# Antibody variants against a Simiduia sulfur carrier protein

The target is a small sulfur carrier protein from Simiduia, and the binder is an antibody Fv with a heavy chain (HC) and a light chain (LC).

Target: MLSLQINNQPVQAPAQSPLAEVLAQWPALPSQYAVAVNGQFVPRHQYSNFHLHDGDQIDVVVPVSGG

Starting design: VH: QVQLKQSGPGLVQPSQSLSITCTVSGFSHTSYLIHWVRQSPGKGLEWLGVISDNGITGYNTPFTSRLSINKDNSKSQVFFKMNSLQSNDTAIYYCARQDFLSEDIRFYWGQGTLVTVSA VL: DILLTQSPVILSVSPGERVSFSCRASQSVDYLLHWYQQRTNGSPRLLIKYASTLMDGIPSRFSGSGSGTDFTLSINSVESEDIADYYCQQLDGGLSTFGAGTKLELK

Backbone model:
Amino acid sequence: MLSLQINNQPVQAPAQSPLAEVLAQWPALPSQYAVAVNGQFVPRHQYSNFHLHDGDQIDVVVPVSGG
Amino acid sequence: QVQLKQSGPGLVQPSQSLSITCTVSGFSHTSYLIHWVRQSPGKGLEWLGVISDNGITGYNTPFTSRLSINKDNSKSQVFFKMNSLQSNDTAIYYCARQDFLSEDIRFYWGQGTLVTVSA
Amino acid sequence: DILLTQSPVILSVSPGERVSFSCRASQSVDYLLHWYQQRTNGSPRLLIKYASTLMDGIPSRFSGSGSGTDFTLSINSVESEDIADYYCQQLDGGLSTFGAGTKLELK
């Protein structure tokens, strides 16, 4: 099991989990969003092949209120 | 309206570092990204990297070993530093703002900084 | 990384002709592919976002199509003001790549 954080919330995932599988468990995402791991953006086409490691910090960024 | 102003040197000797500051002014209701793009006659537009308003970065892979992008939000400044310049790094370097997570994906370009690396 | 390959390098056409610009991605970018025009001494101008959505203020003679790996920008009747360089761009999650561009010139 990997110990991860998503938006500062602890999450457990199977070893070797790609980012896509972890994101599939996250609440429904809006049409506009981005993901970063350890402060670096990950493009959507890499989600299925981006393998997570124990202690990874994941940021799921969604639109904030704007004008 | 957010506006961008660039400063930095125009002439760099081989193997030296390039530093450019992009000052972001104006008010934005949305999160934004500052992209760095360069343009040369032989290569056209080349994306180099990005930083978000909260410090998340991304880099074009060939540049990861020699490029860093940082910021100081208290001064509304983004700093571009690239090491080990060679003559083929001669280009106009732009910072560009993009509203983050918006239907408007348009880049709003700074005025550009012409950087010449002497032979 | 995503490689965007634009072809041809130069398009030479007569006014009024239809022209097509090709952009091929090394792997699927879904619809996250955008087209820019850059005239001499001008800043790049976004023409088409998300493969096929025409930006406000861009003439209707421009259109885009494709998804995944193969994308096309078309001008159905070239005008002299269309003489420019054209770039495709992939933009995803803050990351980006540009193609090397296609120059449009008049015969």

The site spans target residues S31 to A36, G39 to H45, and the C-terminal stretch from D59 onward. Binder residues carry an HC or LC label, and unlabelled residues are the target's. Numbering is sequential along each chain, not by an antibody scheme.

All structures and outcomes here are computed, with no experiment behind them. Each variant is built on the working design, the best so far, and compared with it.

## CDR-H2 and the G39 to F41 segment

The first variant changes I to G at HC position 56 and Y to F at LC position 31. The isoleucine packs on A36, Q40 and F41, while the tyrosine has no steady contact. It ranks far worse and is dropped, with no reliable pose. Glycine probably leaves a hydrophobic gap, though the LC substitution may contribute.

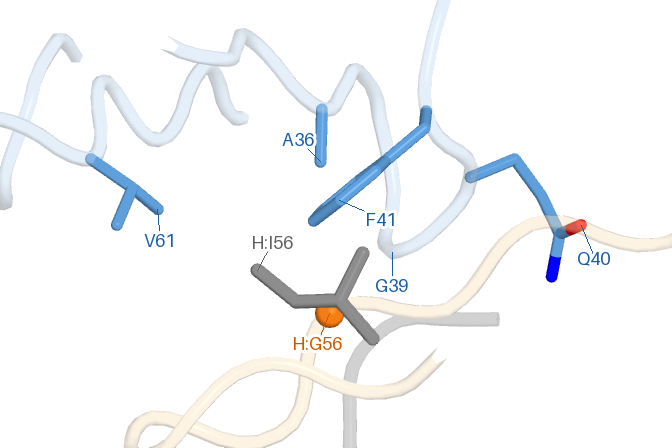
I to G at HC position 56 near A36, Q40 and F41, with the old side chain gray, the new orange and target residues blue. Dashes in these pictures mark polar contacts in a single prediction; the description keeps to bonds found in a majority of the models.

Next come T to D at HC position 57, Y to L at HC 59 and S to A at HC 102. The threonine pairs its backbone with G39 and F41 and hydrogen-bonds to Q40, the tyrosine grazes Q40, and the serine grazes Q32. The predicted effect is strongly negative, so the working design stands. The complex cannot be placed confidently. Aspartate, a poor strand former, may upset the backbone pairing.

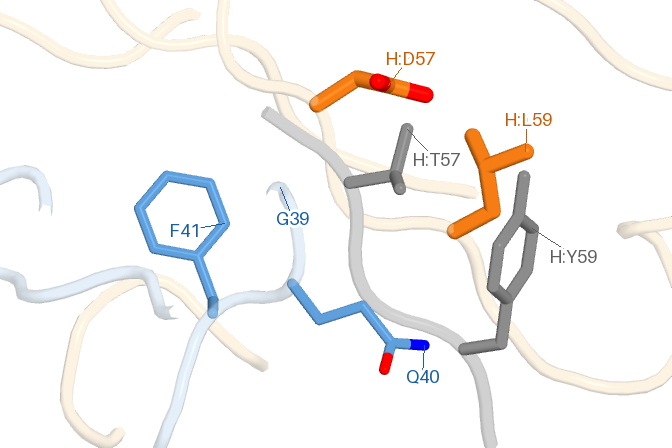
T to D at HC position 57 and Y to L at HC 59, beside G39, Q40 and F41.

## The CDR3 loops and their neighbours

L to F at HC position 101 is paired with D to E at LC 92. The leucine brushes Q32 and P63. The aspartate packs on P43 and R44, with both a salt bridge to R44 and a hydrogen bond to its backbone. This variant ranks worse and is set aside. HC F101 makes only glancing contacts. LC E92 keeps the hydrogen bond but loses the salt bridge and P43, suggesting that it is too long.

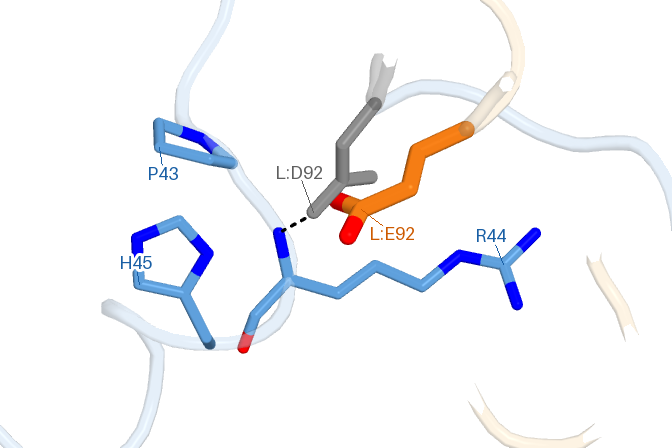
D to E at LC position 92, with P43, R44 and H45.

L to F at HC position 101 recurs with L to Y at HC 33, where leucine packs on F41. Binding is predicted to be weaker, and neither is kept. HC Y33 still meets F41 and HC F101 reaches S65, so the contacts do not explain the decline.

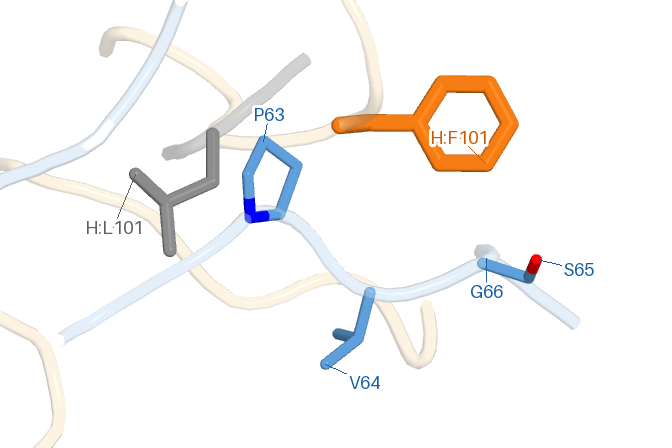
L to F at HC position 101, alongside P63 to G66.

Another variant combines F to W at HC position 100, L to D at LC 91 and L to F at LC 95. The phenylalanine rests on A34 and V61, LC L91 has no steady partner, and LC L95 covers F41 and P43. It ranks better and becomes the working design. HC W100 spreads across Q32 to A34 and V61 to P63, pairing its backbone with V64. LC D91 grazes Q32, and LC F95 adds V42. LC D92 trades its salt bridge for further hydrogen bonds to R44 and H45. The broad indole plausibly bridges two target segments, but its share of the gain is not isolated.

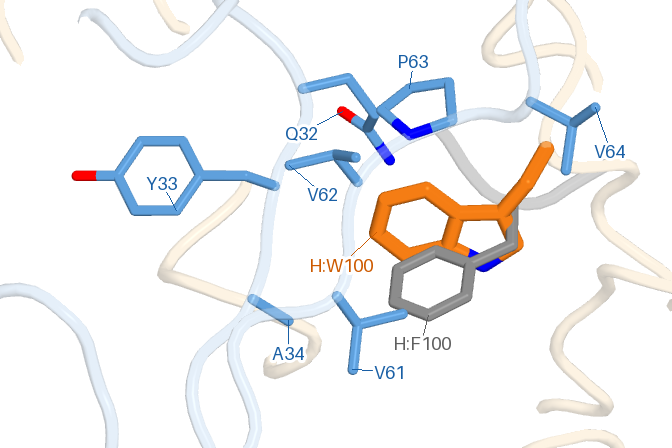
F to W at HC position 100, between Q32 to A34 and V61 to V64.

W to K at HC position 100 comes with D to L at LC 91 and F to L at LC 95, replacing the residues just installed. The result ranks far worse, yields no trustworthy pose and is discarded. Only the lysine separates it from the starting design, which suggests that a flexible, charged side chain cannot replace a ring on this largely nonpolar patch.

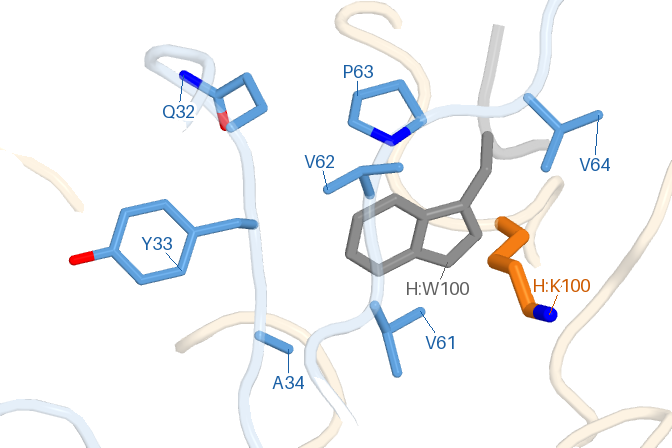
W to K at HC position 100, with Q32 to A34 and V61 to V64.

S to N at HC position 31, where serine skims V64, joins W to L at HC 100 and D to L at LC 91, which replace the bridging ring and the acid near Q32. Predicted binding weakens, and the working design is unchanged. HC N31 packs on V64, but HC L100 holds only Q32 and LC L91 has no steady contact. LC D92 regains its salt bridge while losing P43 and some backbone bonding. Leucine seems too small to span the patch.

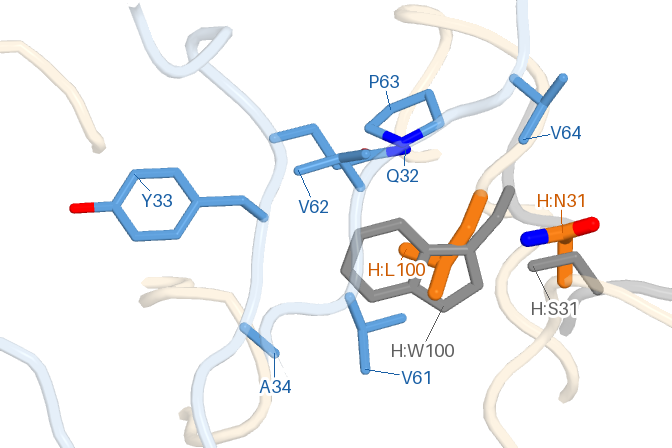
W to L at HC position 100 and S to N at HC 31, near Q32 and V61 to V64.

V to F at HC position 50 and L to E at LC 32 alter residues that pack on F41 and R44, respectively. The pair ranks far worse and is dropped. LC E32 only grazes R44 despite their opposite charges. HC F50 still meets F41, but HC L33 loses it and HC T57 loses its bond to G39, perhaps because the added ring crowds the area.

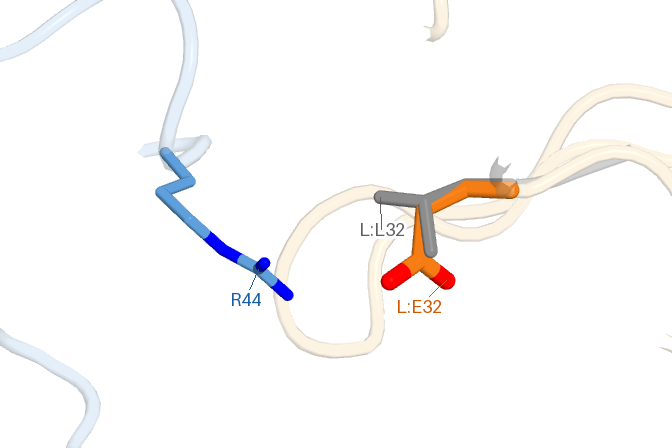
L to E at LC position 32, beside R44.

W to L at HC position 100 and D to L at LC 91 return, now with I to A at HC 105, where isoleucine brushes Q32. The predicted effect is negative, and none is retained. HC L100 holds only V61, the other new residues lack steady contacts, and HC T57 loses G39. Again leucine covers just one side of the patch.

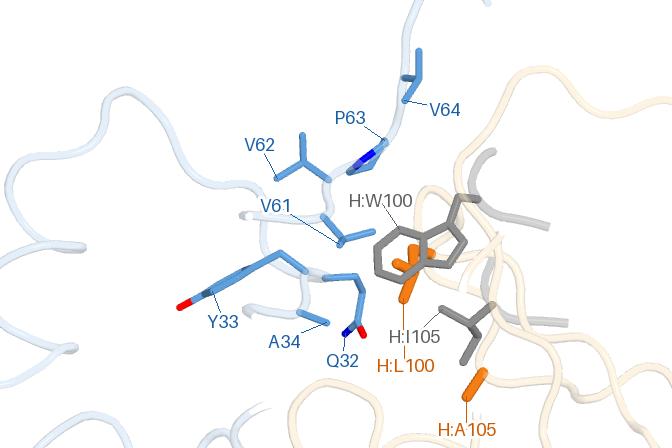
W to L at HC position 100 and I to A at HC 105, with Q32 to A34 and V61 to V64.

## CDR-H2 and the surrounding loops

The next substitutions are I to W at HC position 56, Y to F at LC 50 and D to L at LC 92. The isoleucine by now also reaches D59, the tyrosine packs on S31, and the aspartate grips P43 to H45. The variant ranks far worse and is discarded, with no dependable pose. Tryptophan may overfill its space, and leucine cannot make side-chain hydrogen bonds.

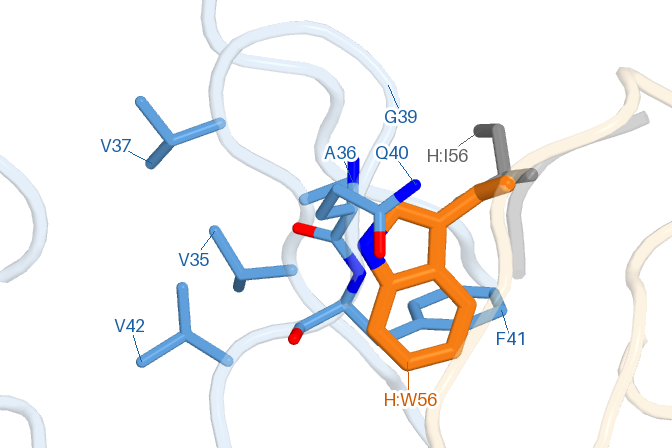
I to W at HC position 56, against V35 to V37 and G39 to V42.

G to E at HC position 58 accompanies Y to V at LC 31. The glycine lies just against F41, and the tyrosine now packs on and hydrogen-bonds to S31. Predicted binding is much weaker, so both are dropped. No convincing pose emerges. Crowding near F41 or loss of the S31 bond could be responsible.

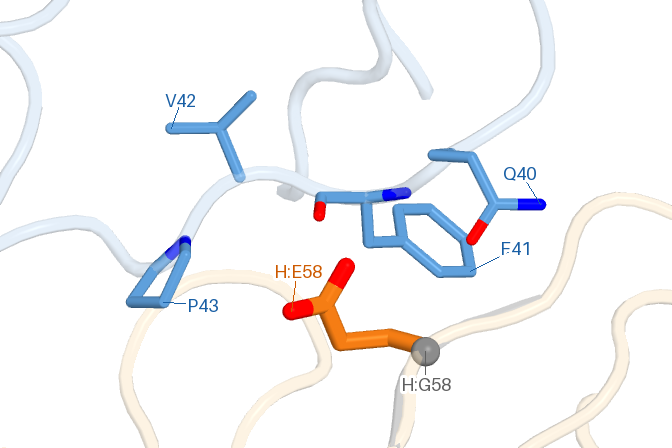
G to E at HC position 58, near Q40 to P43.

T to V at HC position 57 replaces the residue bonded to G39, Q40 and F41. With it come L to N at HC 101 and S to R at HC 102, both sites in light contact with P63 and V64. The ranking is about level, and the working design stays. HC V57 keeps the backbone pairing without the Q40 bond, so the hydroxyl appears dispensable. HC N101 packs on V64, and HC R102 packs on P63 and S65 and pairs its backbone with V64. These added tail contacts bring no net gain.

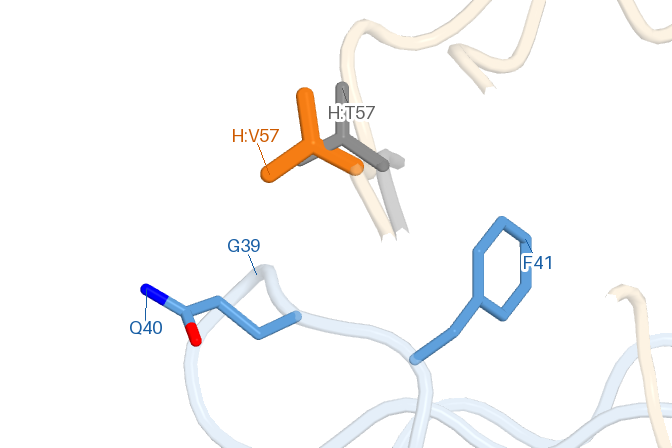
T to V at HC position 57, with G39, Q40 and F41.

G to N at HC position 58 and Y to R at HC 59 replace residues that graze F41 and Q40, respectively. This variant ranks far worse and is not kept. HC N58 only brushes Q40, F41 and P43, and HC R59 finds no steady partner. LC D92 loses P43 and some backbone bonding, hinting that a side chain at HC 58 shifts the target.

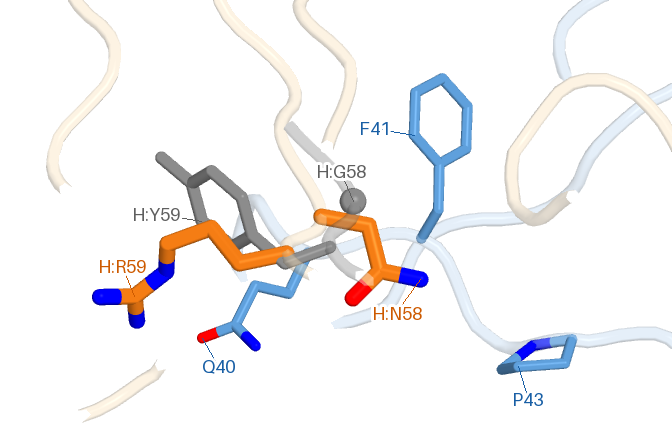
G to N at HC position 58 and Y to R at HC 59, near Q40, F41 and P43.

G to D at HC position 58 is combined with I to M at HC 105 and G to E at LC 93. The HC residues skim F41 and Q32, while the LC glycine sits close to Y33, A34, F41, V42, R44 and Y47. The predicted effect is strongly negative, and all are dropped. The pose is unresolved, plausibly because the glycine sites lack room for an acid.

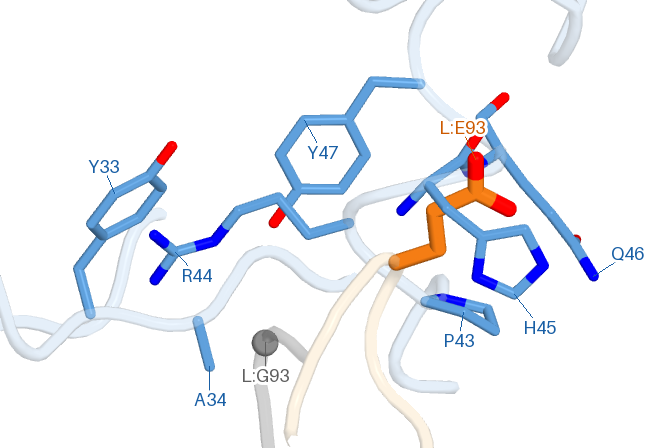
G to E at LC position 93, facing Y33, A34 and P43 to Y47.

## Around Q32 and across the interface

Q to E at HC position 98 goes with F to I at HC 107. The glutamine brushes Q32, and the phenylalanine has no steady target contact. The variant is predicted to bind more tightly and becomes the working design. HC E98 hydrogen-bonds to Q32, and HC S31 to the V62 backbone. Carboxylate is a good acceptor for a glutamine amide, though HC I107, still off the interface, could help by reshaping the loop.

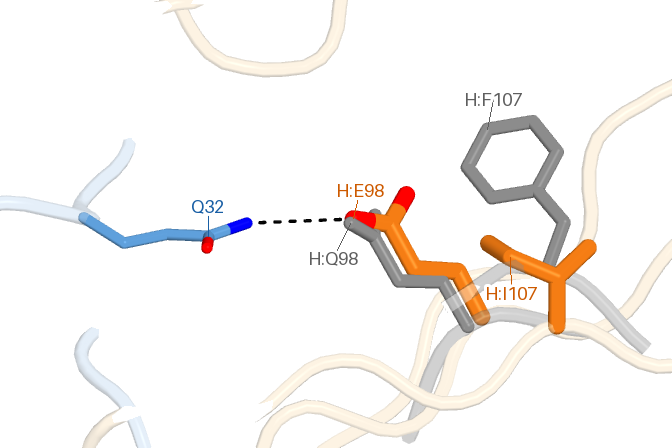
Q to E at HC position 98 and F to I at HC 107, with Q32.

I to F at HC position 56 comes with Y to H at LC 50 and D to G at LC 92. The isoleucine packs on A36, Q40, F41 and D59, the tyrosine now hydrogen-bonds to Q32, and the aspartate holds P43 to H45. It ranks far worse, lacks a credible pose and is discarded. As before, altering HC 56 and LC 92 together probably disturbs two anchors.

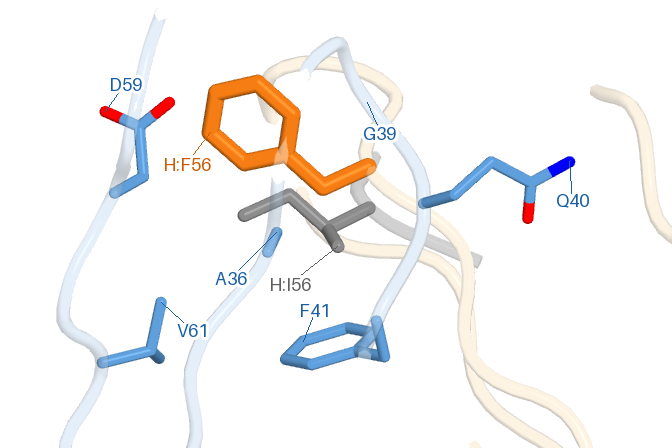
I to F at HC position 56, near A36, Q40, F41 and D59.

D to G at LC position 30, a site without steady contact, is paired with Y to F at LC 50, removing the hydroxyl bonded to Q32. Predicted binding is essentially unchanged, and the working design remains. LC G30 makes no steady contact either, while LC F50 packs on Q32, so the ring may suffice.

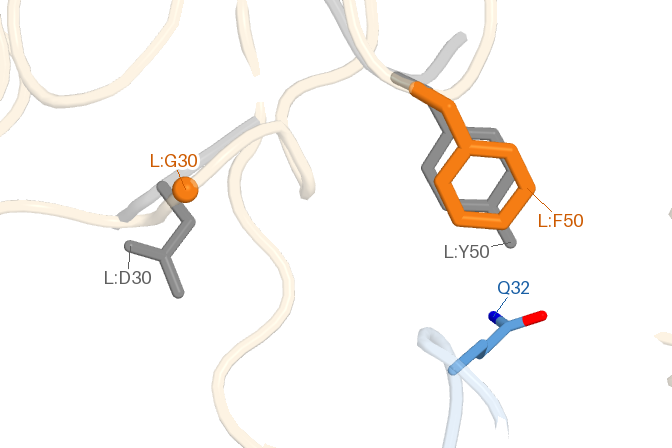
Y to F at LC position 50 and D to G at LC 30, with Q32.

Y to F at LC position 50 recurs with I to A at HC 105 and F to I at LC 95. The tyrosine bonds to Q32, the isoleucine grazes it, and the phenylalanine covers F41 to P43. The predicted effect is positive, and all three are adopted. LC F50 and LC L32 pack on Q32, HC A105 has no steady contact, and LC I95 keeps F41 and P43. HC S31 swaps its V62 bond for packing on V64. A smaller HC 105 may let the LC settle against Q32, but no single substitution can be credited.

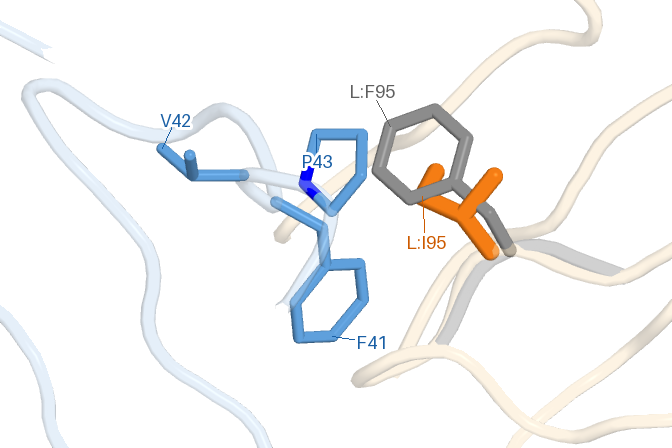
F to I at LC position 95, against F41, V42 and P43.

## The interface as a whole

This last variant is the best overall, ranking far better than the start with a confidently modelled interface. It carries HC E98, W100, A105 and I107, and LC F50, D91 and I95.

Final design: VH: QVQLKQSGPGLVQPSQSLSITCTVSGFSHTSYLIHWVRQSPGKGLEWLGVISDNGITGYNTPFTSRLSINKDNSKSQVFFKMNSLQSNDTAIYYCAREDWLSEDARIYWGQGTLVTVSA VL: DILLTQSPVILSVSPGERVSFSCRASQSVDYLLHWYQQRTNGSPRLLIKFASTLMDGIPSRFSGSGSGTDFTLSINSVESEDIADYYCQQDDGGISTFGAGTKLELK

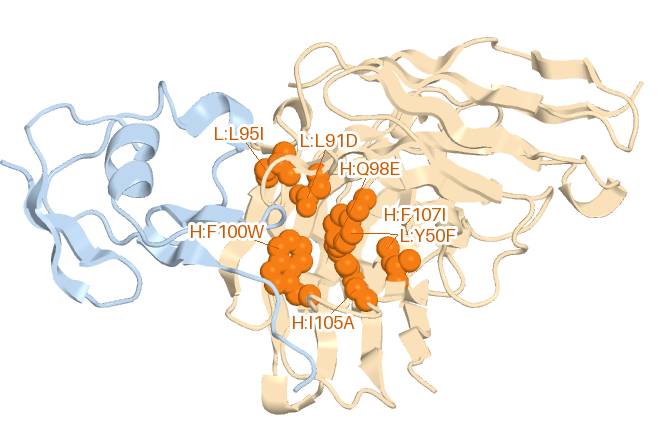
The final complex, with the target pale blue, the binder pale orange and side chains that differ from the start as orange spheres.

The predictions favor compact side chains around F41, supplied by HC L33, V50, S52 and I56 and by LC I95. They also favor a β-branched residue at HC 57, whose backbone pairs with G39 and F41. A broad aromatic at HC 100 suits the patch from Q32 and Y33 to V61 and P63, and a short acid at LC 92 suits P43 to H45. Q32 takes a mix of packing, from LC L32 and F50, and hydrogen bonding, finally from LC D91. LC Y31 serves S31 with both ring and hydroxyl.

The predictions argue against lysine or leucine at HC 100, glycine or aromatics at HC 56, and new rings at HC 33, 50 or 101. They also disfavor replacing LC D92 or adding side chains at HC G58 and LC G93. Most of these warnings come from combined substitutions, so they are less certain for any one position.